The binder covers a mostly helical surface of a bacterial zinc-binding protein, where tyrosines, prolines and other nonpolar residues lie among charged and polar side chains. It is a 76-residue minibinder that meets this surface with a sheet of strands.

Target sequence: MPKNNLPLVYSCSGCSSAAQTANMIAIKMDREEIAEMSCIAGVGGDVKPLVKTAKSGRNIIAIDGCPLACCKNCLDRHEVKPKHHFVLSDFEVQKIMGEDPNPDQYASCYNKILELIK

Starting binder: GSVRVRLDSGKVVLVEILSEEQMGSHIIWFVKVEGRFMSFVYDKRRATIKLLFNNEVLYSATSERARRLARRLQAQ

Here is the predicted structure of the unmutated complex.
Amino acid sequence: MPKNNLPLVYSCSGCSSAAQTANMIAIKMDREEIAEMSCIAGVGGDVKPLVKTAKSGRNIIAIDGCPLACCKNCLDRHEVKPKHHFVLSDFEVQKIMGEDPNPDQYASCYNKILELIK
Amino acid sequence: GSVRVRLDSGKVVLVEILSEEQMGSHIIWFVKVEGRFMSFVYDKRRATIKLLFNNEVLYSATSERARRLARRLQAQ
């Protein structure tokens, strides 16, 4: 079913464990119908319909793996301010290149984010 | 479903199971306890299970105690 009027969620797309954890959280929010996941690469690449979605006025949740904040910076290019911005390094999620997400960190971080956006 | 669990504090709580995910050798149950979002994380290889909230461990078990709780959570 379409996820009309849900918040939008964007995640960074890197291969580090923290970036992959951010992506997993965004996907789970989408699957649980808490938010609608949209494509950050399209926003960063200035793809018109994806930028239009980001500028729709819907509440936005942006999830970055690390302080470089690539996801937020893509939104900033289009003057889109997320209602919530989470940087997973603040949640004890380590950025380790070549590593898969840690289950404890994923689970704990997801729950903490849910508590904060309630 | 729901299951009663005695936490490490000694408090018995009702655990409402929201979803279950497999993640490699781990199973994660996303739960609600007294209005709060928490997770059980079960490591099948080590036979360990933990209830995680705000980077704290509210329950932990190993070996047969872990396996028994995991079976109870899966049955819900």
């Amino acid at each position: 079913m379409p996820k009309n009027n849900l918040p939008l969620v964007y995640s960074c797309s890197g291969c580090s464990s923290a970036a992959q954890t951010a992506n997993m959280i965004a996907i789970k929010m989408d699957r649980e119908e808490i938010a609608e996941m949209s494509c950050i690469a399209g926003v960063g690449g200035d793809v018109k319909p994806l930028v239009k979605t980001a500028k729709s006025g819907r509440n936005i949740i942006a999830i970055d793996g690390c302080p470089l904040a690539c996801c937020k910076n893509c939104l900033d290019r289009h003057e889109v301010k997320p209602k919530h911005h989470f940087v997973l390094s603040d949640f004890e999620v380590q950025k380790i290149m070549g590593e898969d997400p840690n289950p404890d960190q994923y689970a704990s971080c997801y729950n903490k984010i849910l508590e904060l956006i309630k | 479903g729901s299951v009663r669990v005695r936490l490490d504090s000694g408090k018995v709580v009702l655990v409402e199971i929201l979803s279950e995910e497999q993640m490699g050798s781990h199973i994660i149950w996303f739960v609600k306890v007294e209005g709060r979002f928490m997770s059980f994380v079960y490591d099948k290889r080590r036979a360990t299970i933990k209830l995680l909230f705000n980077n704290e461990v509210l329950y932990s078990a190993t070996s047969e105690r872990a396996r028994r709780l995991a079976r109870r959570l899966q049955a819900q």

All structures and changes in binding described here come from computer prediction, and none was measured in a laboratory. Each step makes one or more swaps in the binder and is compared with the reference, the best design so far.

What happens with p.Phe30Gln, which puts an amide in place of a ring on the binder's third strand?

Prediction: The variant is a poorer predicted binder than the starting design. Phe30 rests against the target's Lys28, Tyr106, Ala107 and Tyr110, and with glutamine the model cannot place the binder reliably. A polar amide is probably a poor match for this largely nonpolar patch.

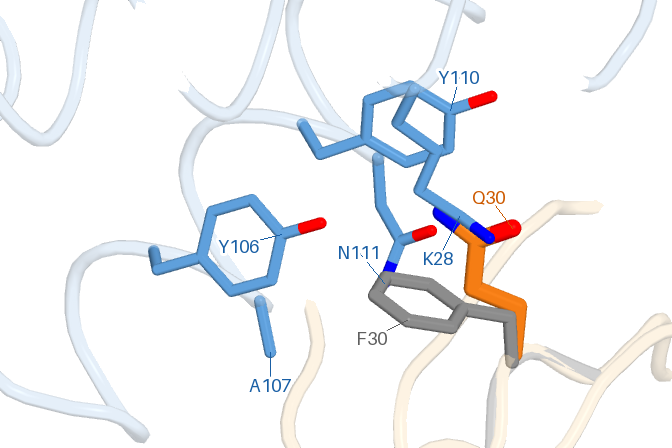
The swap p.Phe30Gln is laid onto the earlier pose near target Lys28, Tyr106 and Tyr110, with the old side chain gray, the new one orange and target residues blue. The close-ups each come from a single predicted structure, whose polar contacts are dashed; the text goes by what most predictions agree on, which may be fewer bonds.

How does glutamine fare on the second strand, as p.Met23Gln?

Prediction: It is expected to weaken binding greatly. Met23 nestles among the target's Met24, Pro101, Pro103 and Tyr106, while the variant has no dependable docking. Glutamine is similar in length, so the loss of nonpolar character is the likely cause.

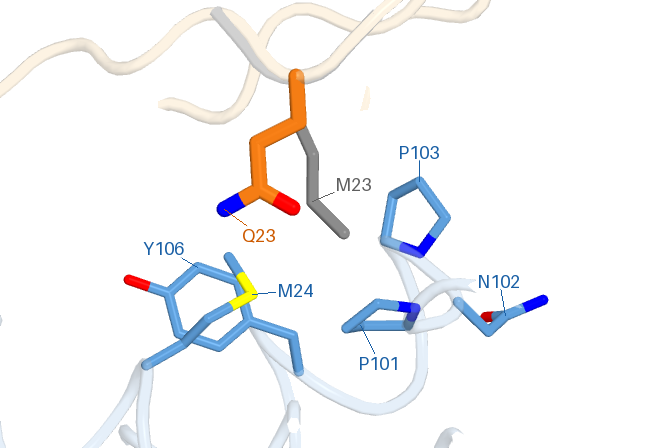
Overlaid on the earlier pose, p.Met23Gln appears beside target Met24, Pro101, Pro103 and Tyr106.

What does p.His26Met do on the third strand?

Prediction: The design is less likely to bind, by the model. His26 leans on the target's Pro103, and where methionine would sit is uncertain. A flat ring may cover proline better than a flexible chain does.

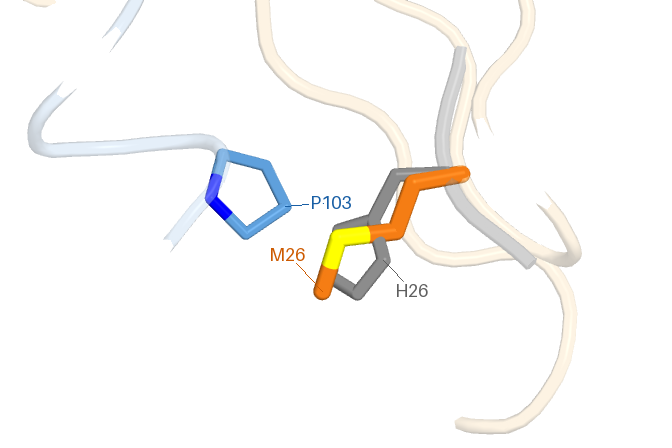
Target Pro103 is shown with p.His26Met, superimposed on the earlier pose.

What if two neighbors on the fourth strand change together, p.Met38Phe and p.Ser39Asp?

Prediction: The pair gives a far poorer predicted binder, with no trustworthy placement. Both original residues hydrogen-bond to the target's Asn111, Met38 through its backbone. A backbone bond could survive a new side chain, which casts suspicion on aspartate's charge, but this step cannot separate the swaps.

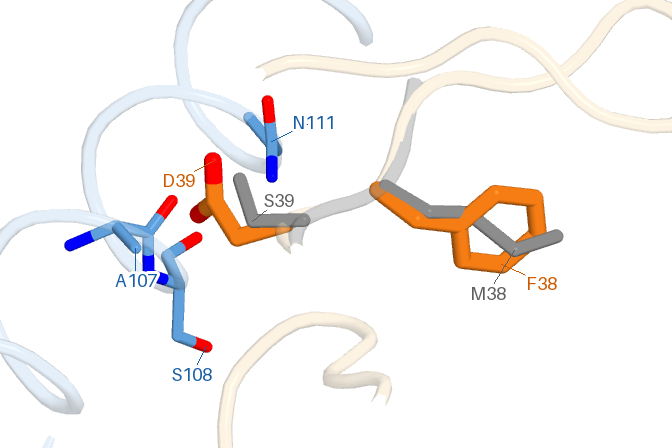
The swaps p.Met38Phe and p.Ser39Asp are set onto the earlier pose near target Ala107, Ser108 and Asn111.

Back at position 30, what comes of the nonpolar, flexible p.Phe30Met?

Prediction: Modelled binding weakens sharply. The ring that lay against the target's Tyr106 and Tyr110 is gone, and no convincing complex forms. Since methionine and glutamine both lose ground, the patch seems to favor a broad aromatic face, beyond hydrophobicity alone.

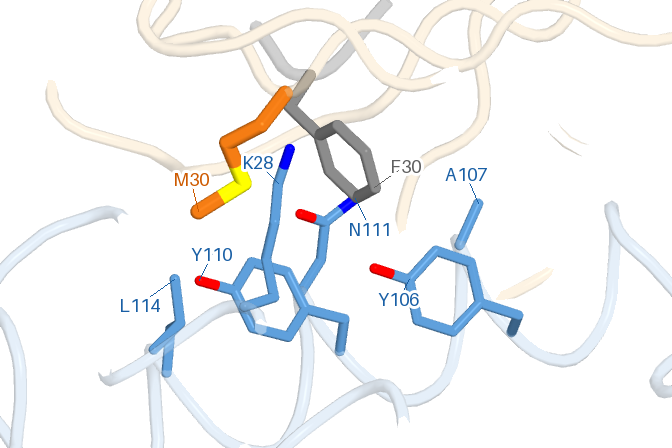
Target Lys28, Tyr106, Ala107 and Tyr110 surround p.Phe30Met.

How does position 39 respond to a swap of its own, p.Ser39Met?

Prediction: This is predicted to weaken binding, so the starting design remains the reference. Methionine removes the hydroxyl from a residue that hydrogen-bonds to the target's Asn111, and the binder's position becomes unclear. A small polar side chain probably fits best here.

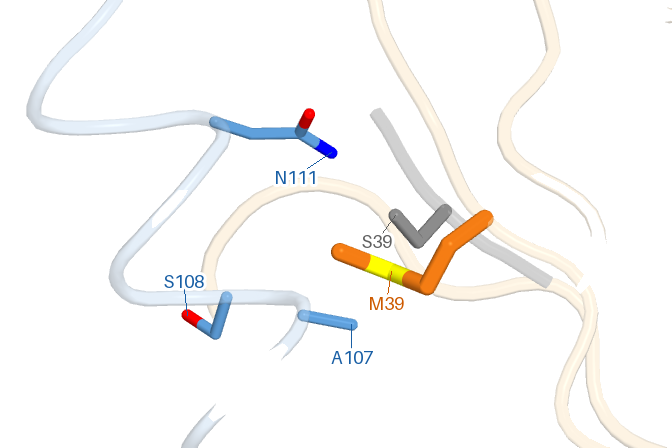
The swap p.Ser39Met is drawn with target Ala107, Ser108 and Asn111.

What about a larger ring at position 30, p.Phe30Trp?

Prediction: The result is a better predicted binder and becomes the reference. Tryptophan keeps the contacts with the target's Lys28, Tyr106, Ala107 and Tyr110 and also reaches Asn111. That wider coverage may outweigh losses elsewhere: binder Ser19 and Gly35 give up hydrogen bonds to target Lys28 and Lys118, respectively, and binder Ile28 leaves target Pro103.

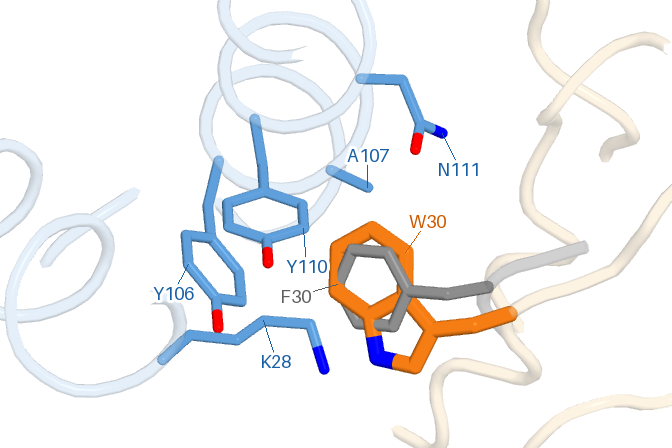
A close view shows p.Phe30Trp with target Lys28, Tyr106, Tyr110 and Asn111.

What follows from p.Trp30Gln together with p.Phe37His on the fourth strand?

Prediction: The model finds binding less likely. Gln30 hydrogen-bonds to the target's Asn111 but retains packing only against Tyr110. His37 meets target Asn111 and hydrogen-bonds to Glu115, residues that Phe37 only grazes in this reference. The new polar bonds apparently do not repay the lost aromatic packing, though the blame cannot be divided cleanly.

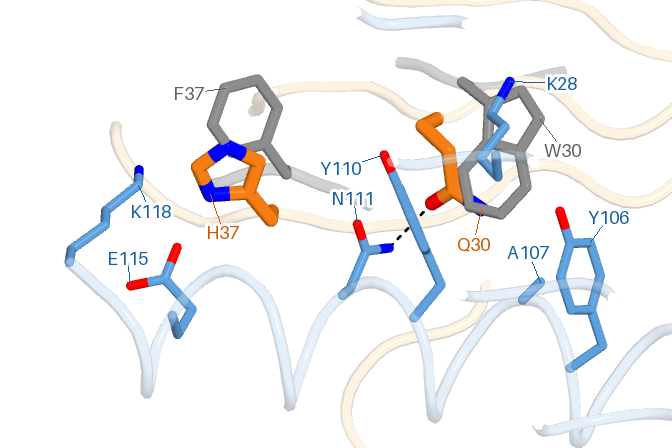
Both p.Trp30Gln and p.Phe37His appear with target Tyr106, Tyr110, Asn111 and Glu115.

What is the effect of trimming a second-strand side chain with p.Val15Ala?

Prediction: Computed binding is essentially unchanged, and the swap is not kept. Neither residue stays in touch with the target, which probably explains the tolerance. Elsewhere, binder Phe37 gains contact with target Leu114 and binder Ser39 bonds to target Asn111, without evident benefit.

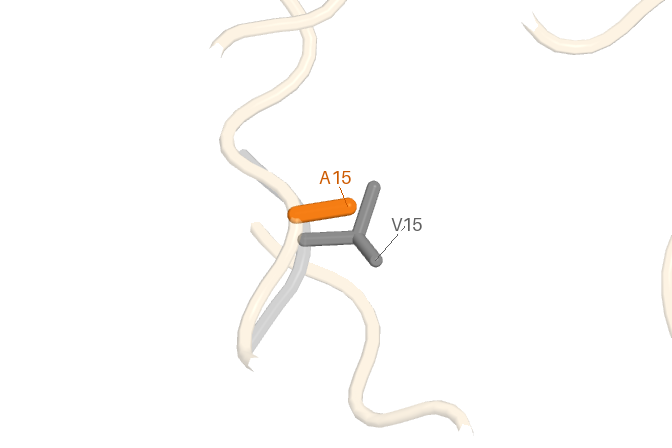
The swap p.Val15Ala is shown with no target residue near enough to draw.

And lengthening a fourth-strand side chain with p.Val41Met?

Prediction: The swap is predicted to strengthen binding, and it joins Trp30 in the reference. Valine touches the target's charged Asp104, whereas methionine reaches Pro103 and Ala107, plausibly better partners for a nonpolar chain. Binder Ile28 loses its contact with target Ala107, but binder Phe37 now settles against target Leu114 and Glu115 and makes a backbone hydrogen bond to the latter.

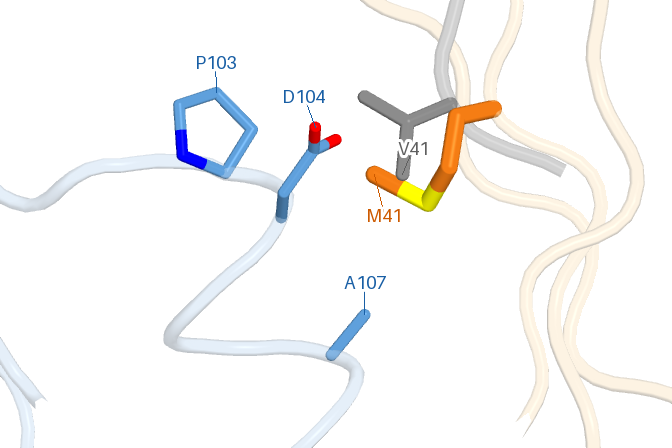
Target Pro103, Asp104 and Ala107 are drawn around p.Val41Met.

In this new setting, what does p.Phe37His do alone?

Prediction: It makes a much poorer predicted binder, one the model cannot dock with confidence. In this reference, Phe37 lies against the target's Asn111, Leu114, Glu115 and Lys118. The smaller, more polar histidine ring probably covers the leucine and the neighboring side-chain carbons less well.

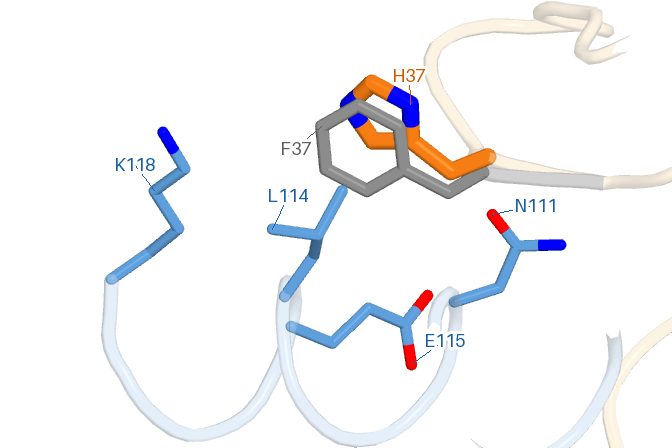
The swap p.Phe37His is seen beside target Asn111, Leu114, Glu115 and Lys118.

What if p.Phe37His is paired with p.Trp30Phe?

Prediction: By the model, this design is far less likely to bind. The reference rings cover the target's helix from Tyr106 to Glu115, and the variant finds no reliable seat there. Phenylalanine at position 30 evidently does not make up for histidine at 37.

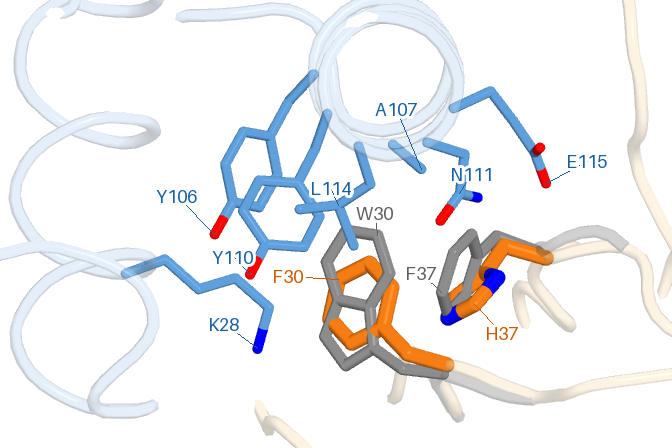
Laid onto the earlier pose, p.Trp30Phe and p.Phe37His face target Tyr106, Tyr110, Leu114 and Glu115.

And if p.Phe37His is paired with a loop swap, p.Asn54Gln?

Prediction: Expected binding again falls steeply. Asn54 touches the target's Lys112 in the reference, but the variant's contacts are too uncertain to read. Histidine alone causes a large drop, so this step says little about glutamine.

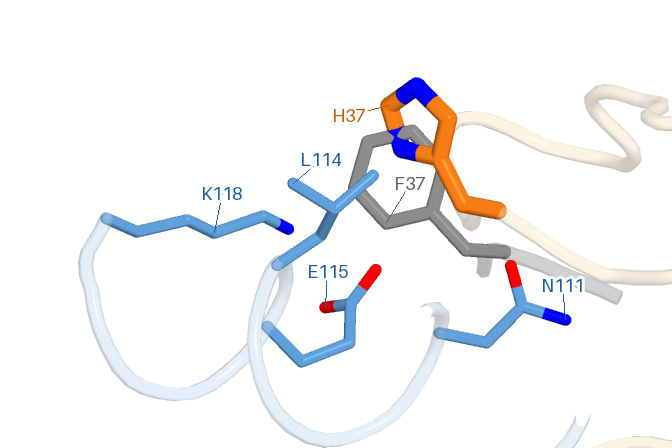
Target Asn111, Leu114, Glu115 and Lys118 frame p.Phe37His.

What happens when that loop side chain is removed by p.Asn54Gly?

Prediction: The variant is a poorer predicted binder and is set aside. Contact with the target's Lys112 gives way to a backbone hydrogen bond to Ser108, while binder Ser39 loses its bond to target Asn111. In this background, the exchange seems to cost more than it returns.

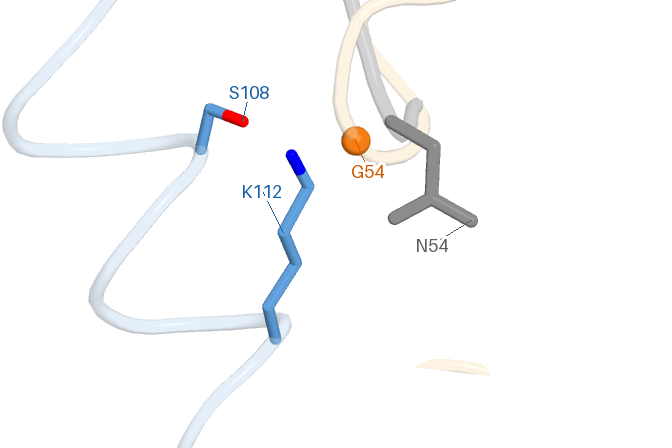
The swap p.Asn54Gly is pictured with target Ser108 and Lys112.

How do p.Trp30Phe and p.Asn54Gly behave together?

Prediction: The pair is predicted to strengthen binding greatly, and both swaps enter the reference alongside Met41. Phe30 keeps the target's Lys28, Tyr106, Ala107 and Tyr110 but lets go of Asn111, and Gly54 again trades target Lys112 for a backbone bond to Ser108. Binder Ser19 regains its hydrogen bond to target Lys28, binder Glu21 presses against that lysine, and Met41 adds target Asp104.

Comparison with the previous step shows that phenylalanine is preferred once Met41 and Gly54 are present, although tryptophan is preferred in the starting design. The smaller ring may let this version of the sheet settle more snugly, but the contacts do not fully explain the reversal.

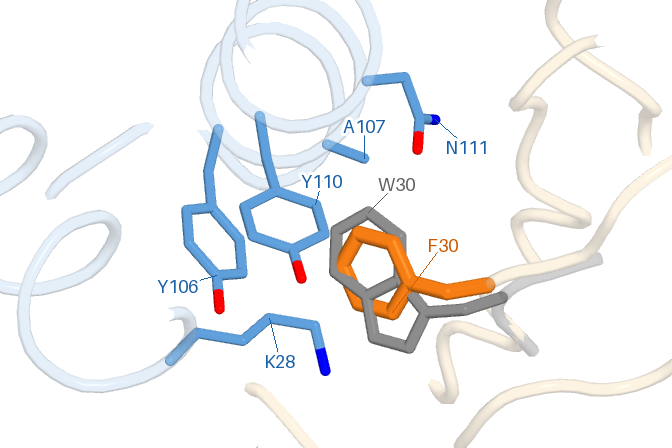
A close view shows p.Trp30Phe among target Lys28, Tyr106, Ala107 and Tyr110.

What comes of p.Met38Asn on the fourth strand with p.Asn55Tyr in the loop?

Prediction: The design is about as likely to bind, by the model, and the reference stands. Position 38 keeps its bond to the target's Asn111, as a backbone interaction can. Asn55 only brushes target Glu92, whereas tyrosine lies against Ile96, Gln105 and Ser108. Meanwhile, binder Met41 loses target Asp104. Added contact need not bring a net gain.

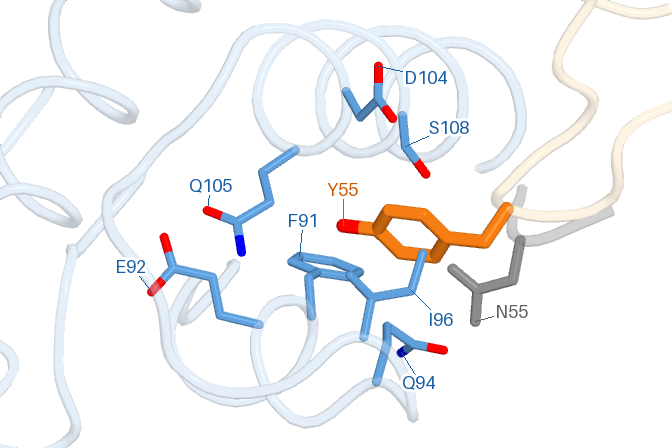
The swap p.Asn55Tyr appears near target Glu92, Ile96, Gln105 and Ser108.

How does the fourth strand take p.Phe37Arg with p.Met41Val?

Prediction: Together they weaken predicted binding. Arginine still touches the target's Asn111 and Leu114 but loses the packing and backbone bond with Glu115, despite their opposite charges. Valine hardly reaches target Pro103, Asp104 and Ala107, which methionine covers. Either loss could be responsible, and a new hydrogen bond from binder Ser19 to target Glu32 does not compensate.

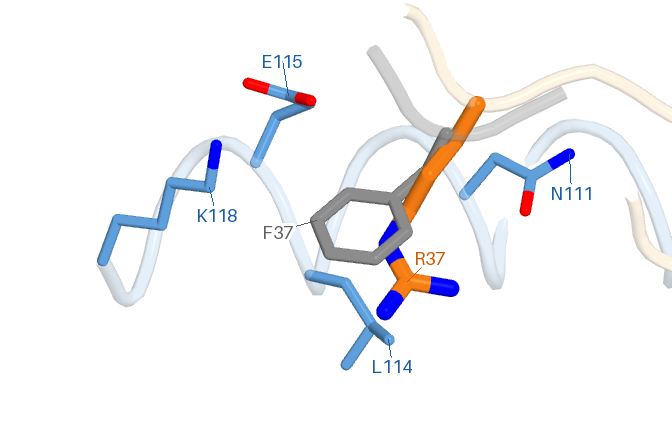
Target Asn111, Leu114, Glu115 and Lys118 are shown around p.Phe37Arg.

What about p.Phe37Met combined with p.Lys50His on the fifth strand?

Prediction: This is a far poorer predicted binder, with no well-defined complex. It gives up both the ring against the target's Leu114 and the lysine that forms a salt bridge with target Asp104. Histidine, shorter and mostly uncharged, is unlikely to replace that bridge, but each swap's share is unknown.

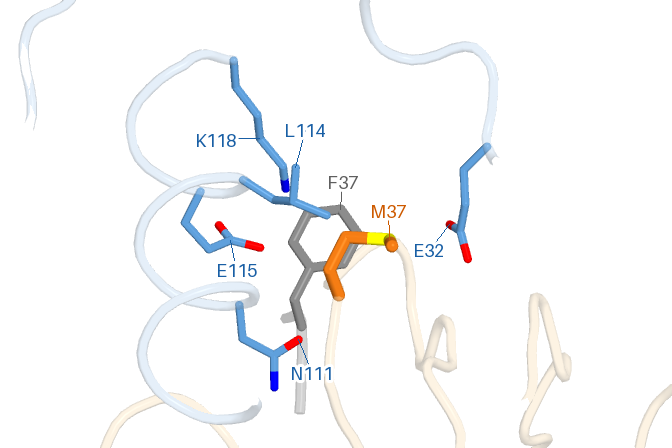
The swap p.Phe37Met is drawn beside target Asn111, Leu114, Glu115 and Lys118.

What results from p.Arg36Asp and p.Met41Ile, both on the fourth strand?

Prediction: Modelled binding holds roughly level, and neither swap is carried forward. Arg36 scarcely meets the target's Glu115, while aspartate brings a like charge near it, and binder Phe37 loses its backbone bond there. Isoleucine keeps target Pro103 and Asp104 but not Ala107, and binder Ile28 regains target Pro103. The effects may be small, or they may cancel.

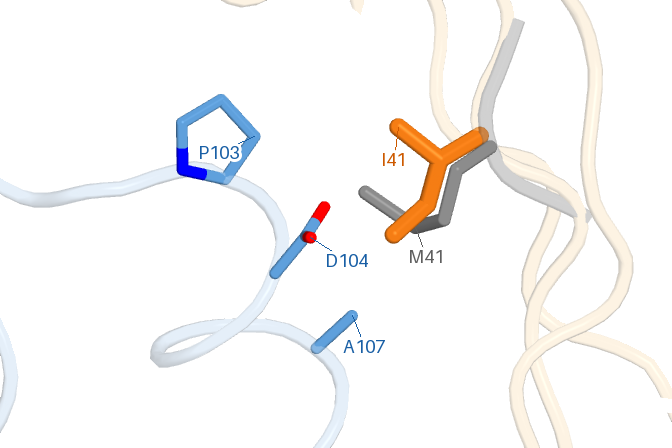
Target Pro103, Asp104 and Ala107 accompany p.Met41Ile.

The best design overall is the reference produced by p.Trp30Phe with p.Asn54Gly. It differs from the start only by p.Val41Met and p.Asn54Gly, yet it is a far better predicted binder, with a confidently modelled interface.

Final binder: GSVRVRLDSGKVVLVEILSEEQMGSHIIWFVKVEGRFMSFMYDKRRATIKLLFGNEVLYSATSERARRLARRLQAQ

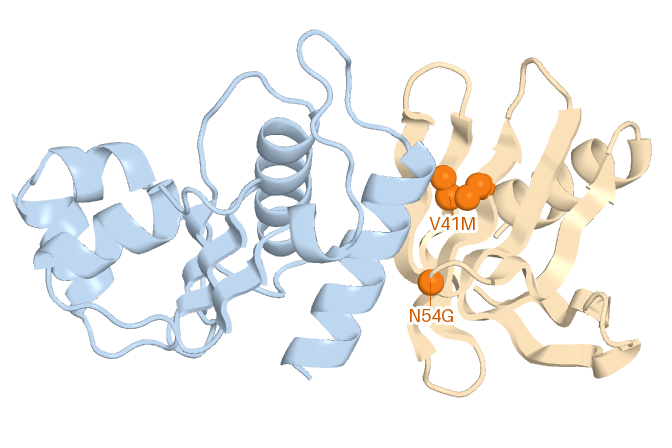
The whole final complex shows the target in pale blue and the binder in pale orange, with side chains that differ from the start as orange spheres.

Against this target, the predictions favor a binder whose interface is carried by nonpolar side chains at positions 23, 30, 37 and 41. Methionine suits position 23, beside the target's prolines and Tyr106. Position 30 calls for an aromatic ring against target Tyr106 and Tyr110, with phenylalanine preferred when Met41 and Gly54 are present. Phenylalanine also suits position 37, over target Leu114. Position 41 favors more reach than valine offers, from methionine or perhaps isoleucine.

Around that core, the favored binder keeps His26 on target Pro103, a small polar Ser39 at target Asn111, and salt bridges from Glu21 to target Lys28 and from Lys50 to target Asp104. Its Gly54 offers a backbone bond to target Ser108, but lowers predicted binding when paired with Trp30. The predictions argue against glutamine at 23, methionine at 26 or 39, a non-aromatic chain at 30 and histidine at 37, and they favor judging each swap in the company of the others.